Researcher: The target is a type II toxin-antitoxin system RelE/ParE family toxin from Parabacteroides.

Target sequence: MVTHLDWSAKARRNLNQIFVYYKKKSGQAAVRLFNKILDEAETLLIFPEAGKIEPLGEDMQICYRSLVIEKHFKLIYYSKNDAIRIVAIWDCRRNPSSFKQFVGK

Starting nanobody, numbered sequentially along the chain: DVQLQASGGGSVQAGGSLRLSCVASQNISGALWLGWYRQVPGSQRERVALINSFFTYYAGSVEGRFTISRDNAKNSIYLQMNNLKPEDSAVYYCRAALEREYWGQGTQVTVSS

Co-folded model of the target and the binder:
Amino acid sequence: MVTHLDWSAKARRNLNQIFVYYKKKSGQAAVRLFNKILDEAETLLIFPEAGKIEPLGEDMQICYRSLVIEKHFKLIYYSKNDAIRIVAIWDCRRNPSSFKQFVGK
Amino acid sequence: DVQLQASGGGSVQAGGSLRLSCVASQNISGALWLGWYRQVPGSQRERVALINSFFTYYAGSVEGRFTISRDNAKNSIYLQMNNLKPEDSAVYYCRAALEREYWGQGTQVTVSS
């Protein structure tokens, strides 16, 4: 049973960077997006397999899943023991070839 | 492990005020965000207020009436609740998102008309 979310340092940076970027355009939109990301992440506590197995990470050691947020972002995560580890927030408009480098260590 | 101890709930007449406090067992200055949630029995928890280094957020139903704040020196989070309404009655939980998410035990707020 999943009981909590673990946010990696990269995921924390991704979230902050997204907020700062959108705040320059609209503070209200930035706050809405931030809360939407939290809401979607929280659904993983109930439905840990809600995200699809990420095709761009298919041949990596860890089985990453992704949850699409607002068409532009993917919450990249995997299950570990009783937690969901959120490893990154990927911008789907980026070159797919950089995915493994972005997500991997 | 971080323990969060919520207090300050109670019974109050509609239009009244209460101030909730939440004390953390360790430093919360590095938290990704801090917040207050509330839950009525049989319902999902609702995000009431949230604070981080960039902004504060309030649910539309409490905007203008509730104020979230923090005092890092006391490892504390507060929720000032003014002009309380019967629909604000709930158990209020504080939440801290550090390396993991931690929850307080809750404090009951009851608003009578």
């Amino acid at each position: 049973m999943v009981t909590h979310l673990d946010w990696s340092a990269k995921a924390r940076r991704n979230l902050n960077q997204i907020f700062v970027y959108y705040k320059k355009k609209s503070g209200q939109a930035a706050v809405r997006l931030f809360n939407k990301i939290l809401d979607e992440a929280e659904t993983l506590l109930i439905f840990p397999e809600a995200g699809k197995i990420e095709p761009l990470g298919e041949d990596m050691q860890i089985c990453y899943r992704s949850l699409v947020i607002e068409k532009h972002f993917k919450l990249i995560y995997y299950s570990k023991n009783d937690a969901i580890r959120i490893v990154a927030i990927w911008d789907c408009r980026r070159n797919p070839s950089s995915f493994k480098q972005f997500v991997g260590k | 492990d971080v323990q969060l101890q919520a207090s300050g709930g109670g019974s109050v007449q509609a239009g009244g005020s209460l101030r909730l406090s939440c004390v953390a067992s360790q430093n919360i200055s590095g938290a990704l965000w801090l917040g207050w949630y509330r839950q009525v029995p049989g319902s999902q928890r609702e995000r009431v207020a949230l604070i981080n280094s960039f902004f504060t957020y309030y649910a539309g139903s409490v905007e203008g009436r509730f104020t979230i704040s923090r005092d890092n020196a006391k490892n504390s989070i507060y929720l000032q609740m003014n002009n309380l309404k019967p629909e604000d009655s709930a158990v209020y939980y504080c939440r801290a998102a550090l390396e993991r998410e931690y929850w307080g035990q809750g404090t009951q707020v009851t608003v009578s008309s």

Every structure and binding effect here is computed rather than measured.

What does F54V+Y57G do in the nanobody's CDR2?

Modeller: It is strongly disfavored by the calculation. In the starting design, binder Phe54 rests against the target's Asn16, Phe19 and Val20, and binder Tyr57 against the target's Val31 and Asn35. The mutant has no reliable pose. Removing both rings probably strips away too much nonpolar surface, though their shares cannot be separated.

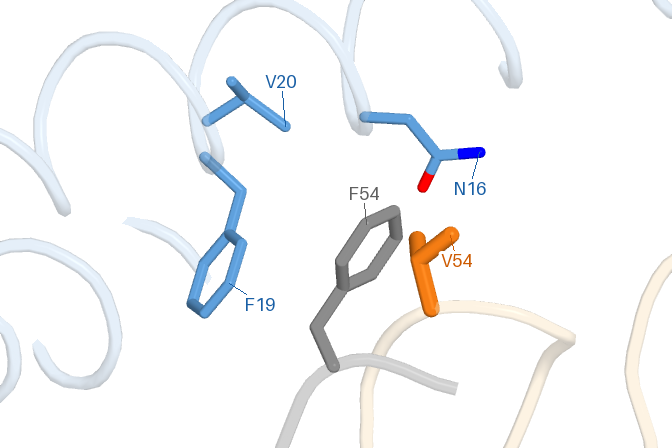
F54V beside target Asn16, Phe19 and Val20, with the old side chain gray, the new one orange and target residues blue. Here and below, any dashes link polar atoms that lie close in one sampled model; the text counts only contacts that most of the models share.

Researcher: How about G30A+F54Y, in CDR1 and CDR2?

Modeller: Predicted affinity is essentially unchanged, so the starting design remains the current lead. Binder residue 30 only grazes target Arg12, as glycine or alanine. Tyr54 covers the same target residues as the phenylalanine, suggesting that the ring does the work and the hydroxyl adds little.

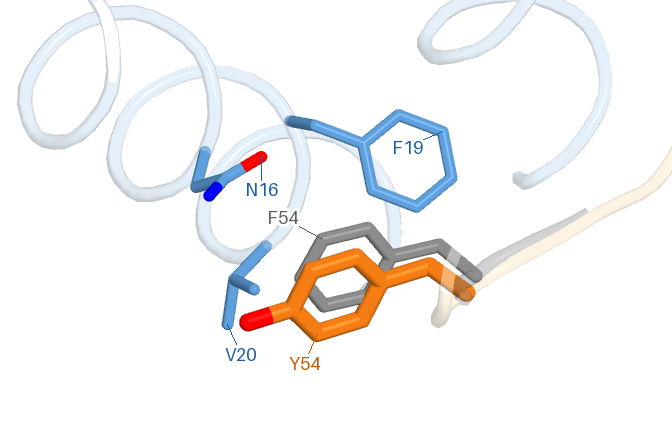
F54Y with target Asn16, Phe19 and Val20.

Researcher: And F55S+R100Q, in CDR2 and CDR3?

Modeller: That mutant is predicted to bind much worse. Binder Phe55 normally sits on a hydrophobic patch formed by the target's Phe19, Val31 and Phe34. Binder Arg100 lies along the target's His4 and Asp6, hydrogen bonding to the histidine. Serine is too small and polar to replace the ring, and glutamine lacks arginine's charge. Either could matter, and no dependable complex emerges.

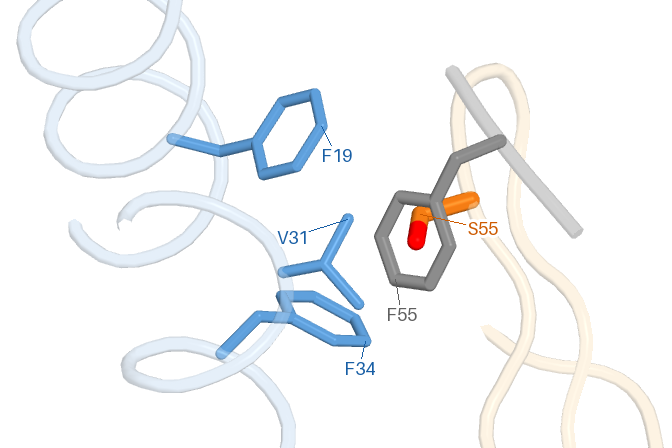
F55S with target Phe19, Val31 and Phe34.

Researcher: What happens with Y57L+E101D?

Modeller: Predicted affinity is lower. In the current lead, CDR3's Glu101 touches target Leu5 but also comes near the like-charged target Glu42. Aspartate keeps that charge on a shorter side chain, while leucine replaces the flat ring over target Val31 and Asn35. The pose is too uncertain to show which change hurts.

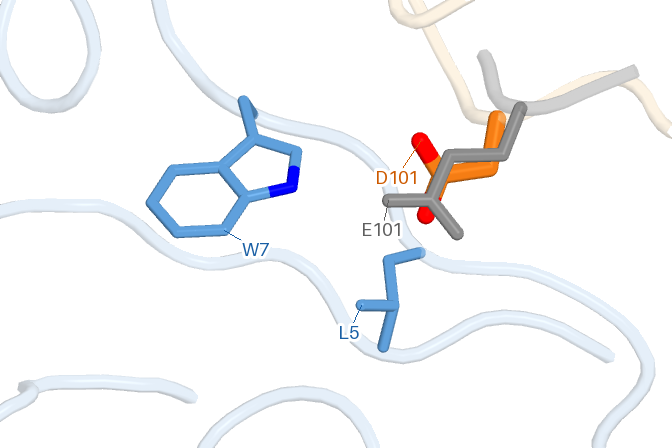
E101D with target Leu5 and Trp7.

Researcher: Suppose the pair is Y57L+R100K?

Modeller: It is disfavored by the calculation, again without a trustworthy pose. Lysine keeps the positive charge at binder position 100 but lacks arginine's broad guanidinium group, which may suit target His4 and Asp6 better. Since Y57L is also in the previous mutant, it could account for both losses.

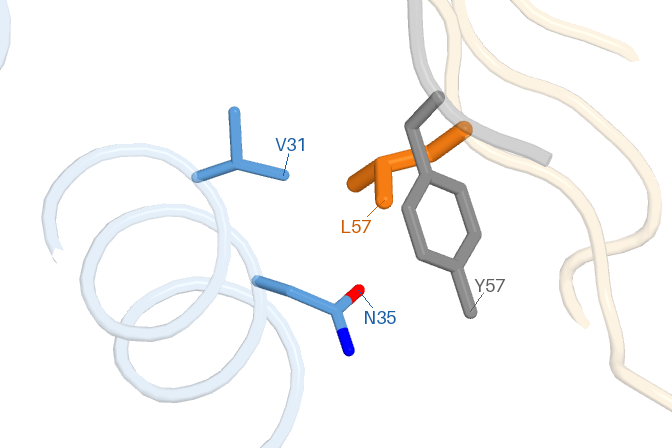
Y57L with target Val31 and Asn35.

Researcher: What about F54R+F55R?

Modeller: Predicted binding is far worse, and the nanobody cannot be placed with confidence. Both binder phenylalanines lean on target Phe19, amid mostly nonpolar neighbors. Putting adjacent positive charges there probably costs hydration without offering any salt bridge in return.

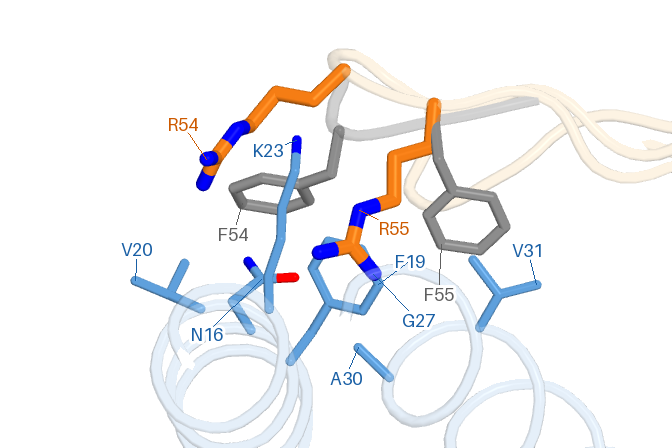
F54R+F55R laid onto the earlier design's pose, near target Asn16, Phe19, Val20, Lys23 and Val31.

Researcher: How does L98Q+E101F fare, both in CDR3?

Modeller: The calculation disfavors it heavily. Binder Leu98 hydrogen bonds to target Arg12 through its backbone, which glutamine could in principle also do. Phenylalanine removes the charge near target Glu42 but brings a bulky ring beside target Leu5. Crowding is possible, but without a credible pose the cause stays open.

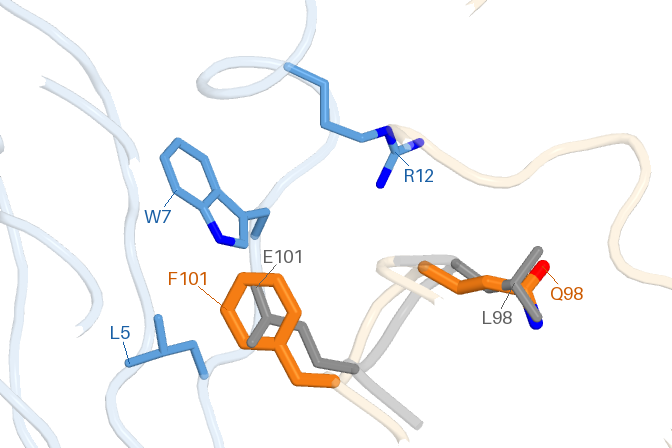
L98Q+E101F with target Leu5, Trp7 and Arg12.

Researcher: And Y57L+E101L?

Modeller: It is predicted to bind worse, with an unreliable pose. Leucine at binder position 101 would avoid repelling target Glu42 and offer a nonpolar neighbor to target Leu5. However, Y57L has now given a similar loss with each of its partners, so it is the common suspect and may mask what Leu101 does.

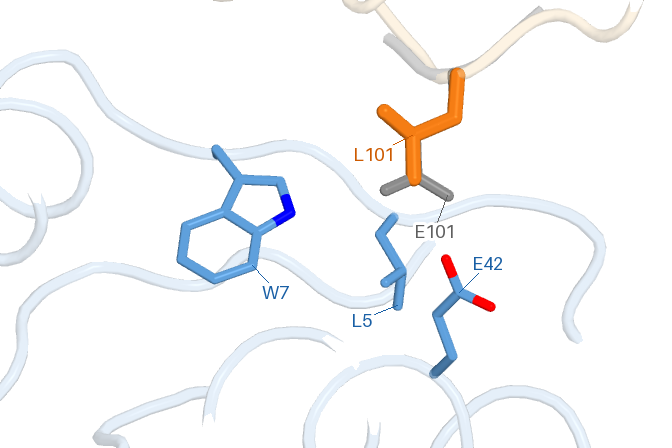
E101L with target Leu5, Trp7 and Glu42.

Researcher: What comes of L32F+E99D, in CDR1 and CDR3?

Modeller: The calculation is about neutral, and the starting design stays the current lead. Binder Leu32 contacts the target's Trp7 and Arg12, whereas Phe32 contacts Arg12 and Leu15, trading one hydrophobic neighbor for another. Binder residue 99 merely brushes the target with either acid.

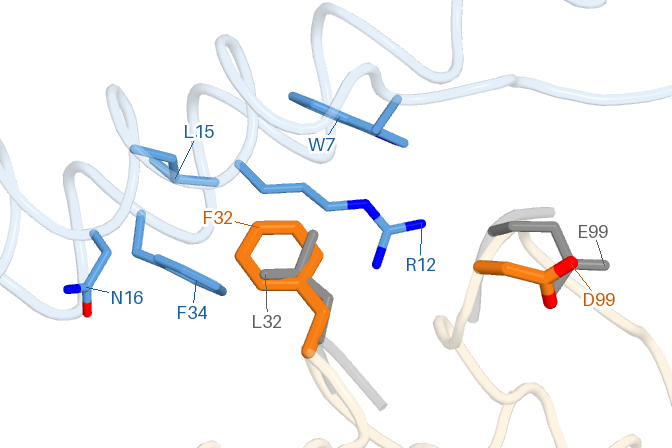
L32F+E99D with target Trp7, Arg12, Leu15, Asn16 and Phe34.

Researcher: What about L32F+L50N, in CDR1 and CDR2?

Modeller: Predicted affinity is higher, and this mutant becomes the current lead. Binder Phe32 now reaches the target's Trp7, Arg12, Leu15 and Phe34 together. Binder position 50 gives up leucine's contact with target Phe34 for an asparagine hydrogen bond to target Asn35. Elsewhere, framework Arg47 loses its bond to that Asn35, binder Phe54 loses contact with target Val20, and framework Gln44 meets target Ile46.

L32F gave no gain alongside E99D, so Asn50 may help the ring settle, although neither mutation appears alone.

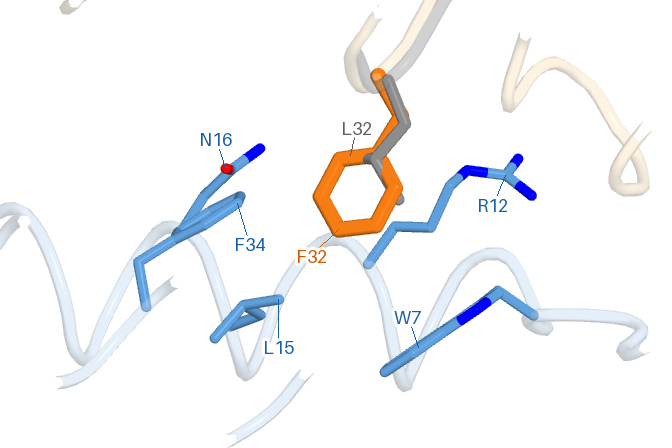
L32F with target Trp7, Arg12, Leu15, Asn16 and Phe34.

Researcher: How does W33A+F55Y compare with that lead?

Modeller: It is favored by the calculation and takes over as the current lead. In CDR1, Trp33 covered target Phe34 and Leu38, and alanine hardly reaches Leu38. Binder Phe32 now extends to Leu38, perhaps using the vacated room. Binder Tyr55 keeps the contacts with target Phe19, Val31 and Phe34 and adds a hydrogen bond to target Asn35, so a hydroxyl seems well placed at the patch's polar edge.

Binder Arg47 also bonds to the backbone of target Asn35, while framework Tyr37 and Gln44 let go of target Glu42 and Ile46, respectively. The gain belongs to the pair.

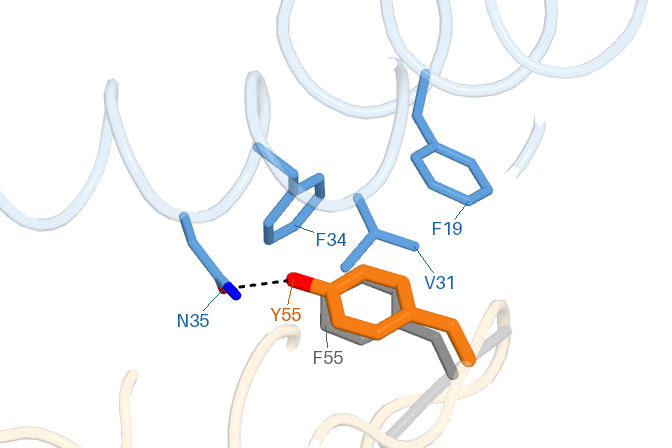
F55Y with target Phe19, Val31, Phe34 and Asn35.

Researcher: What does F32Y+R95Q do, in CDR1 and CDR3?

Modeller: Predicted affinity is much lower, and no convincing pose remains. Binder Arg95 forms a salt bridge with target Glu42 that neutral glutamine cannot reproduce. Tyrosine at binder position 32 could also push a hydroxyl among the target's Trp7, Leu15, Phe34 and Leu38. Both are plausible costs.

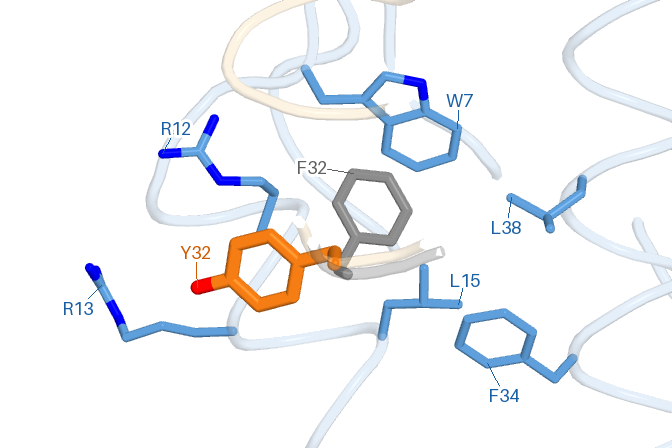
F32Y with target Trp7, Arg12, Leu15, Phe34 and Leu38.

Researcher: And F54Y+R95W?

Modeller: This mutant is predicted to bind far worse. Binder Trp95 loses the salt bridge to target Glu42 and only skims target Leu38. Binder Tyr54 stays on target Phe19 and Val20 and hydrogen bonds to Asn16. Binder Tyr37 regains its bond to Glu42, but binder Phe32 leaves Leu38 and binder Arg47 leaves target Asn35. F54Y was tolerated earlier, on a different background, so the missing arginine is the likelier cause.

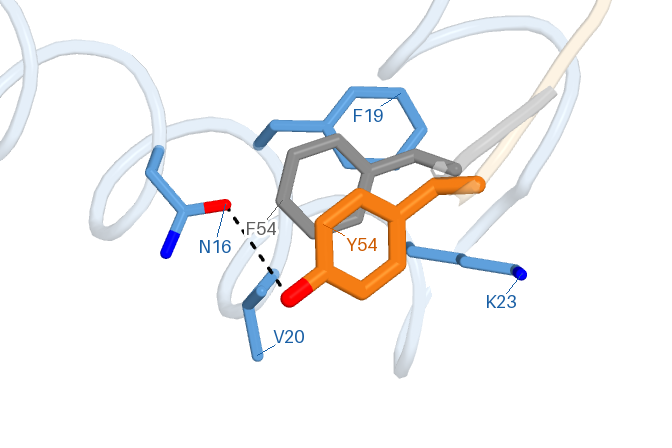
F54Y with target Asn16, Phe19, Val20 and Lys23.

Researcher: What about F32E+R100G?

Modeller: It is sharply disfavored by the calculation, with no well-defined complex. Glutamate would put a charge into the largely hydrophobic site that binder Phe32 fills. Glycine removes the side chain of binder Arg100, which in the current lead rests on target His4 and forms a salt bridge with target Asp6. Either change could explain the loss.

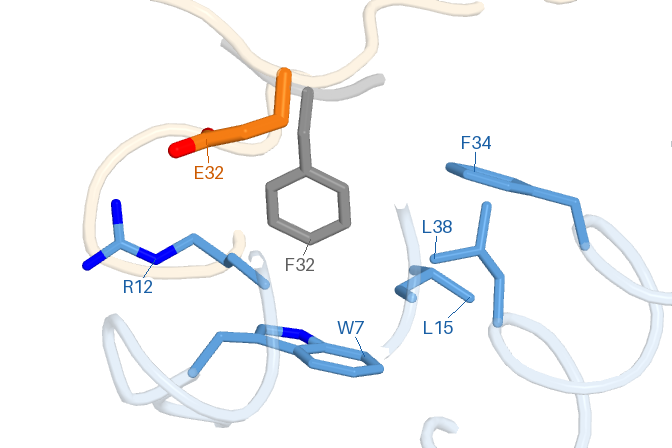
F32E laid onto the earlier design's pose, with target Trp7, Arg12, Leu15, Phe34 and Leu38.

Researcher: How does F54W+E101V fare?

Modeller: It is predicted to bind better, making it the current lead. Binder Trp54 keeps contact with target Asn16 and Phe19, adds a hydrogen bond to Asn16, and reaches target Phe34 in place of Val20. Binder Val101 preserves the packing and backbone pairing with target Leu5. It gives up glutamate's hydrogen bond to target Trp7 but removes the like charge near target Glu42, and valine's preference for strands may help.

Binder Glu99 gains a salt bridge to target Arg85 and framework Trp103 bonds to Glu42, while binder Phe32 loses touch with Phe34. Both mutations may contribute.

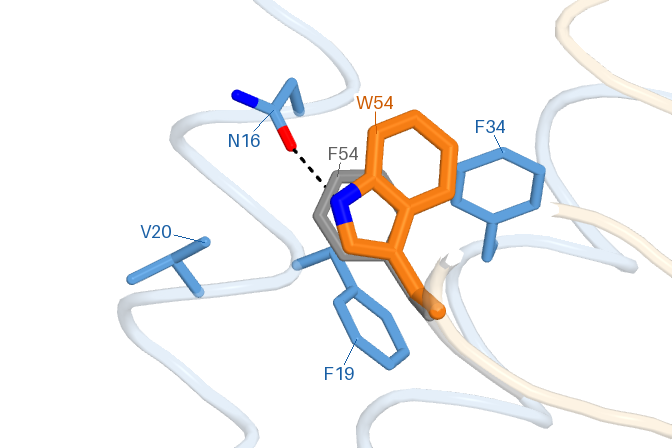
F54W with target Asn16, Phe19, Val20 and Phe34.

Researcher: What happens with L98H+R100M?

Modeller: Predicted affinity is far lower. Binder residue 98 makes only glancing contact with target Trp7 and Arg12, before and after. Binder Met100 still lies against target His4 and Asp6 but cannot form the salt bridge. That lost bridge is the clearest difference, suggesting that packing alone is insufficient here, though His98 may contribute.

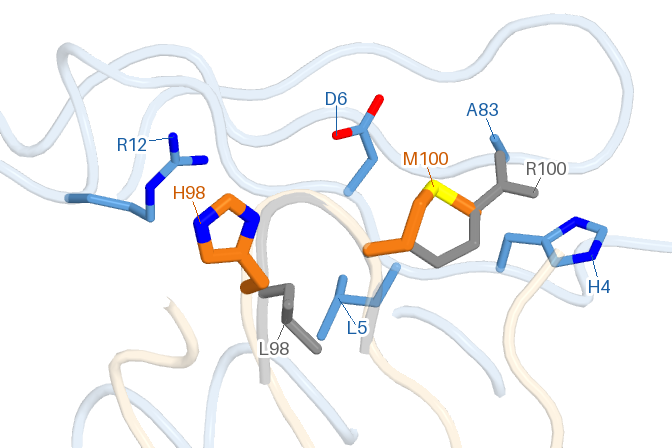
L98H+R100M with target His4, Leu5, Asp6, Arg12 and Ala83.

Researcher: And Y57A+L98M?

Modeller: Predicted binding stays about level, so the current lead is kept. Binder Ala57 scarcely reaches target Val31, which the tyrosine covered, and Met98 is as peripheral as the leucine. The bond from binder Arg47 to the backbone of target Asn35 disappears, as does the bridge from binder Glu99 to target Arg85. The ring at 57 therefore seems dispensable in this lead. The contacts do not explain why the earlier Y57L mutants suffered.

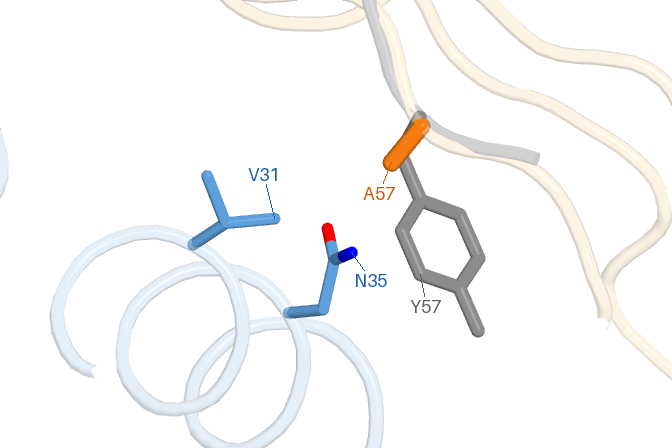
Y57A with target Val31 and Asn35.

Researcher: What about F32H+E99G?

Modeller: The calculation strongly disfavors it. The smaller, more polar His32 of the binder keeps target Trp7 and Arg12 but loses Leu15 and Leu38. Binder Gly99 retains the backbone hydrogen bond with target Trp7 but has no side chain for Arg85, and binder Trp103 separates from target Glu42. The Arg85 bridge vanished without penalty in the previous mutant, so poorer hydrophobic packing or glycine's flexibility seems more likely to be responsible.

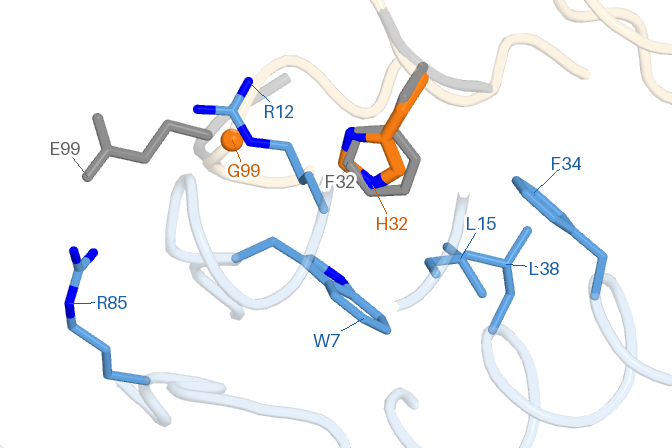
F32H+E99G with target Trp7, Arg12, Leu15, Phe34, Leu38 and Arg85.

Researcher: Which design is best overall?

Modeller: The one carrying L32F+W33A+L50N+F54W+F55Y+E101V. Its predicted affinity is far higher than the starting design's, and its interface is modelled with confidence.

Its sequence: DVQLQASGGGSVQAGGSLRLSCVASQNISGAFALGWYRQVPGSQRERVANINSWYTYYAGSVEGRFTISRDNAKNSIYLQMNNLKPEDSAVYYCRAALERVYWGQGTQVTVSS

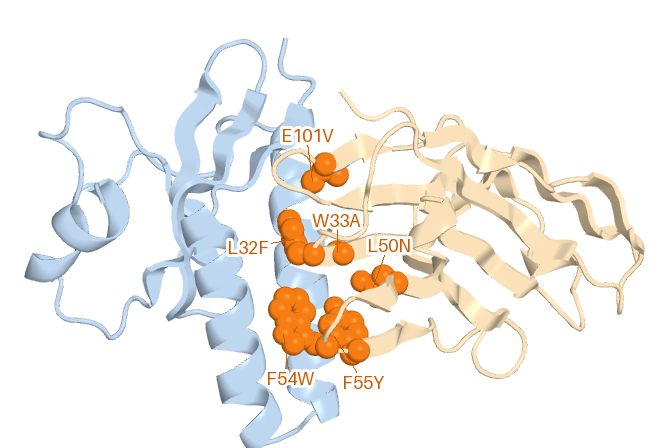
The whole final complex, with the target pale blue, the binder pale orange and side chains that differ from the start as orange spheres.

Researcher: What does this target want from a binder?

Modeller: The predictions favor aromatic rings on its hydrophobic helical surface, with polar partners around the edge. Binder position 32 does best as phenylalanine against target Trp7, Arg12, Leu15 and Leu38, in a design with a small residue at 33. Tryptophan at 54 and tyrosine at 55 cover target Phe19 and Phe34 while hydrogen bonding to Asn16 and Asn35, respectively. Binder Asn50 also bonds to that Asn35.

They favor arginines facing the target's acids: binder Arg95 to Glu42, Arg100 to Asp6 and the unmutated Arg47 to Asp39. CDR3 pairs its backbone with target Leu5 and Trp7, and a compact, uncharged valine suits position 101. Binder positions 30, 57 and 98 tolerate some substitutions, though mutants with leucine at 57 consistently lose ground.

The predictions argue against small or charged residues at 54 and 55, more polar residues at 32, and replacing Arg95 or Arg100. Because the mutations all come in pairs, these preferences for individual positions remain inferences.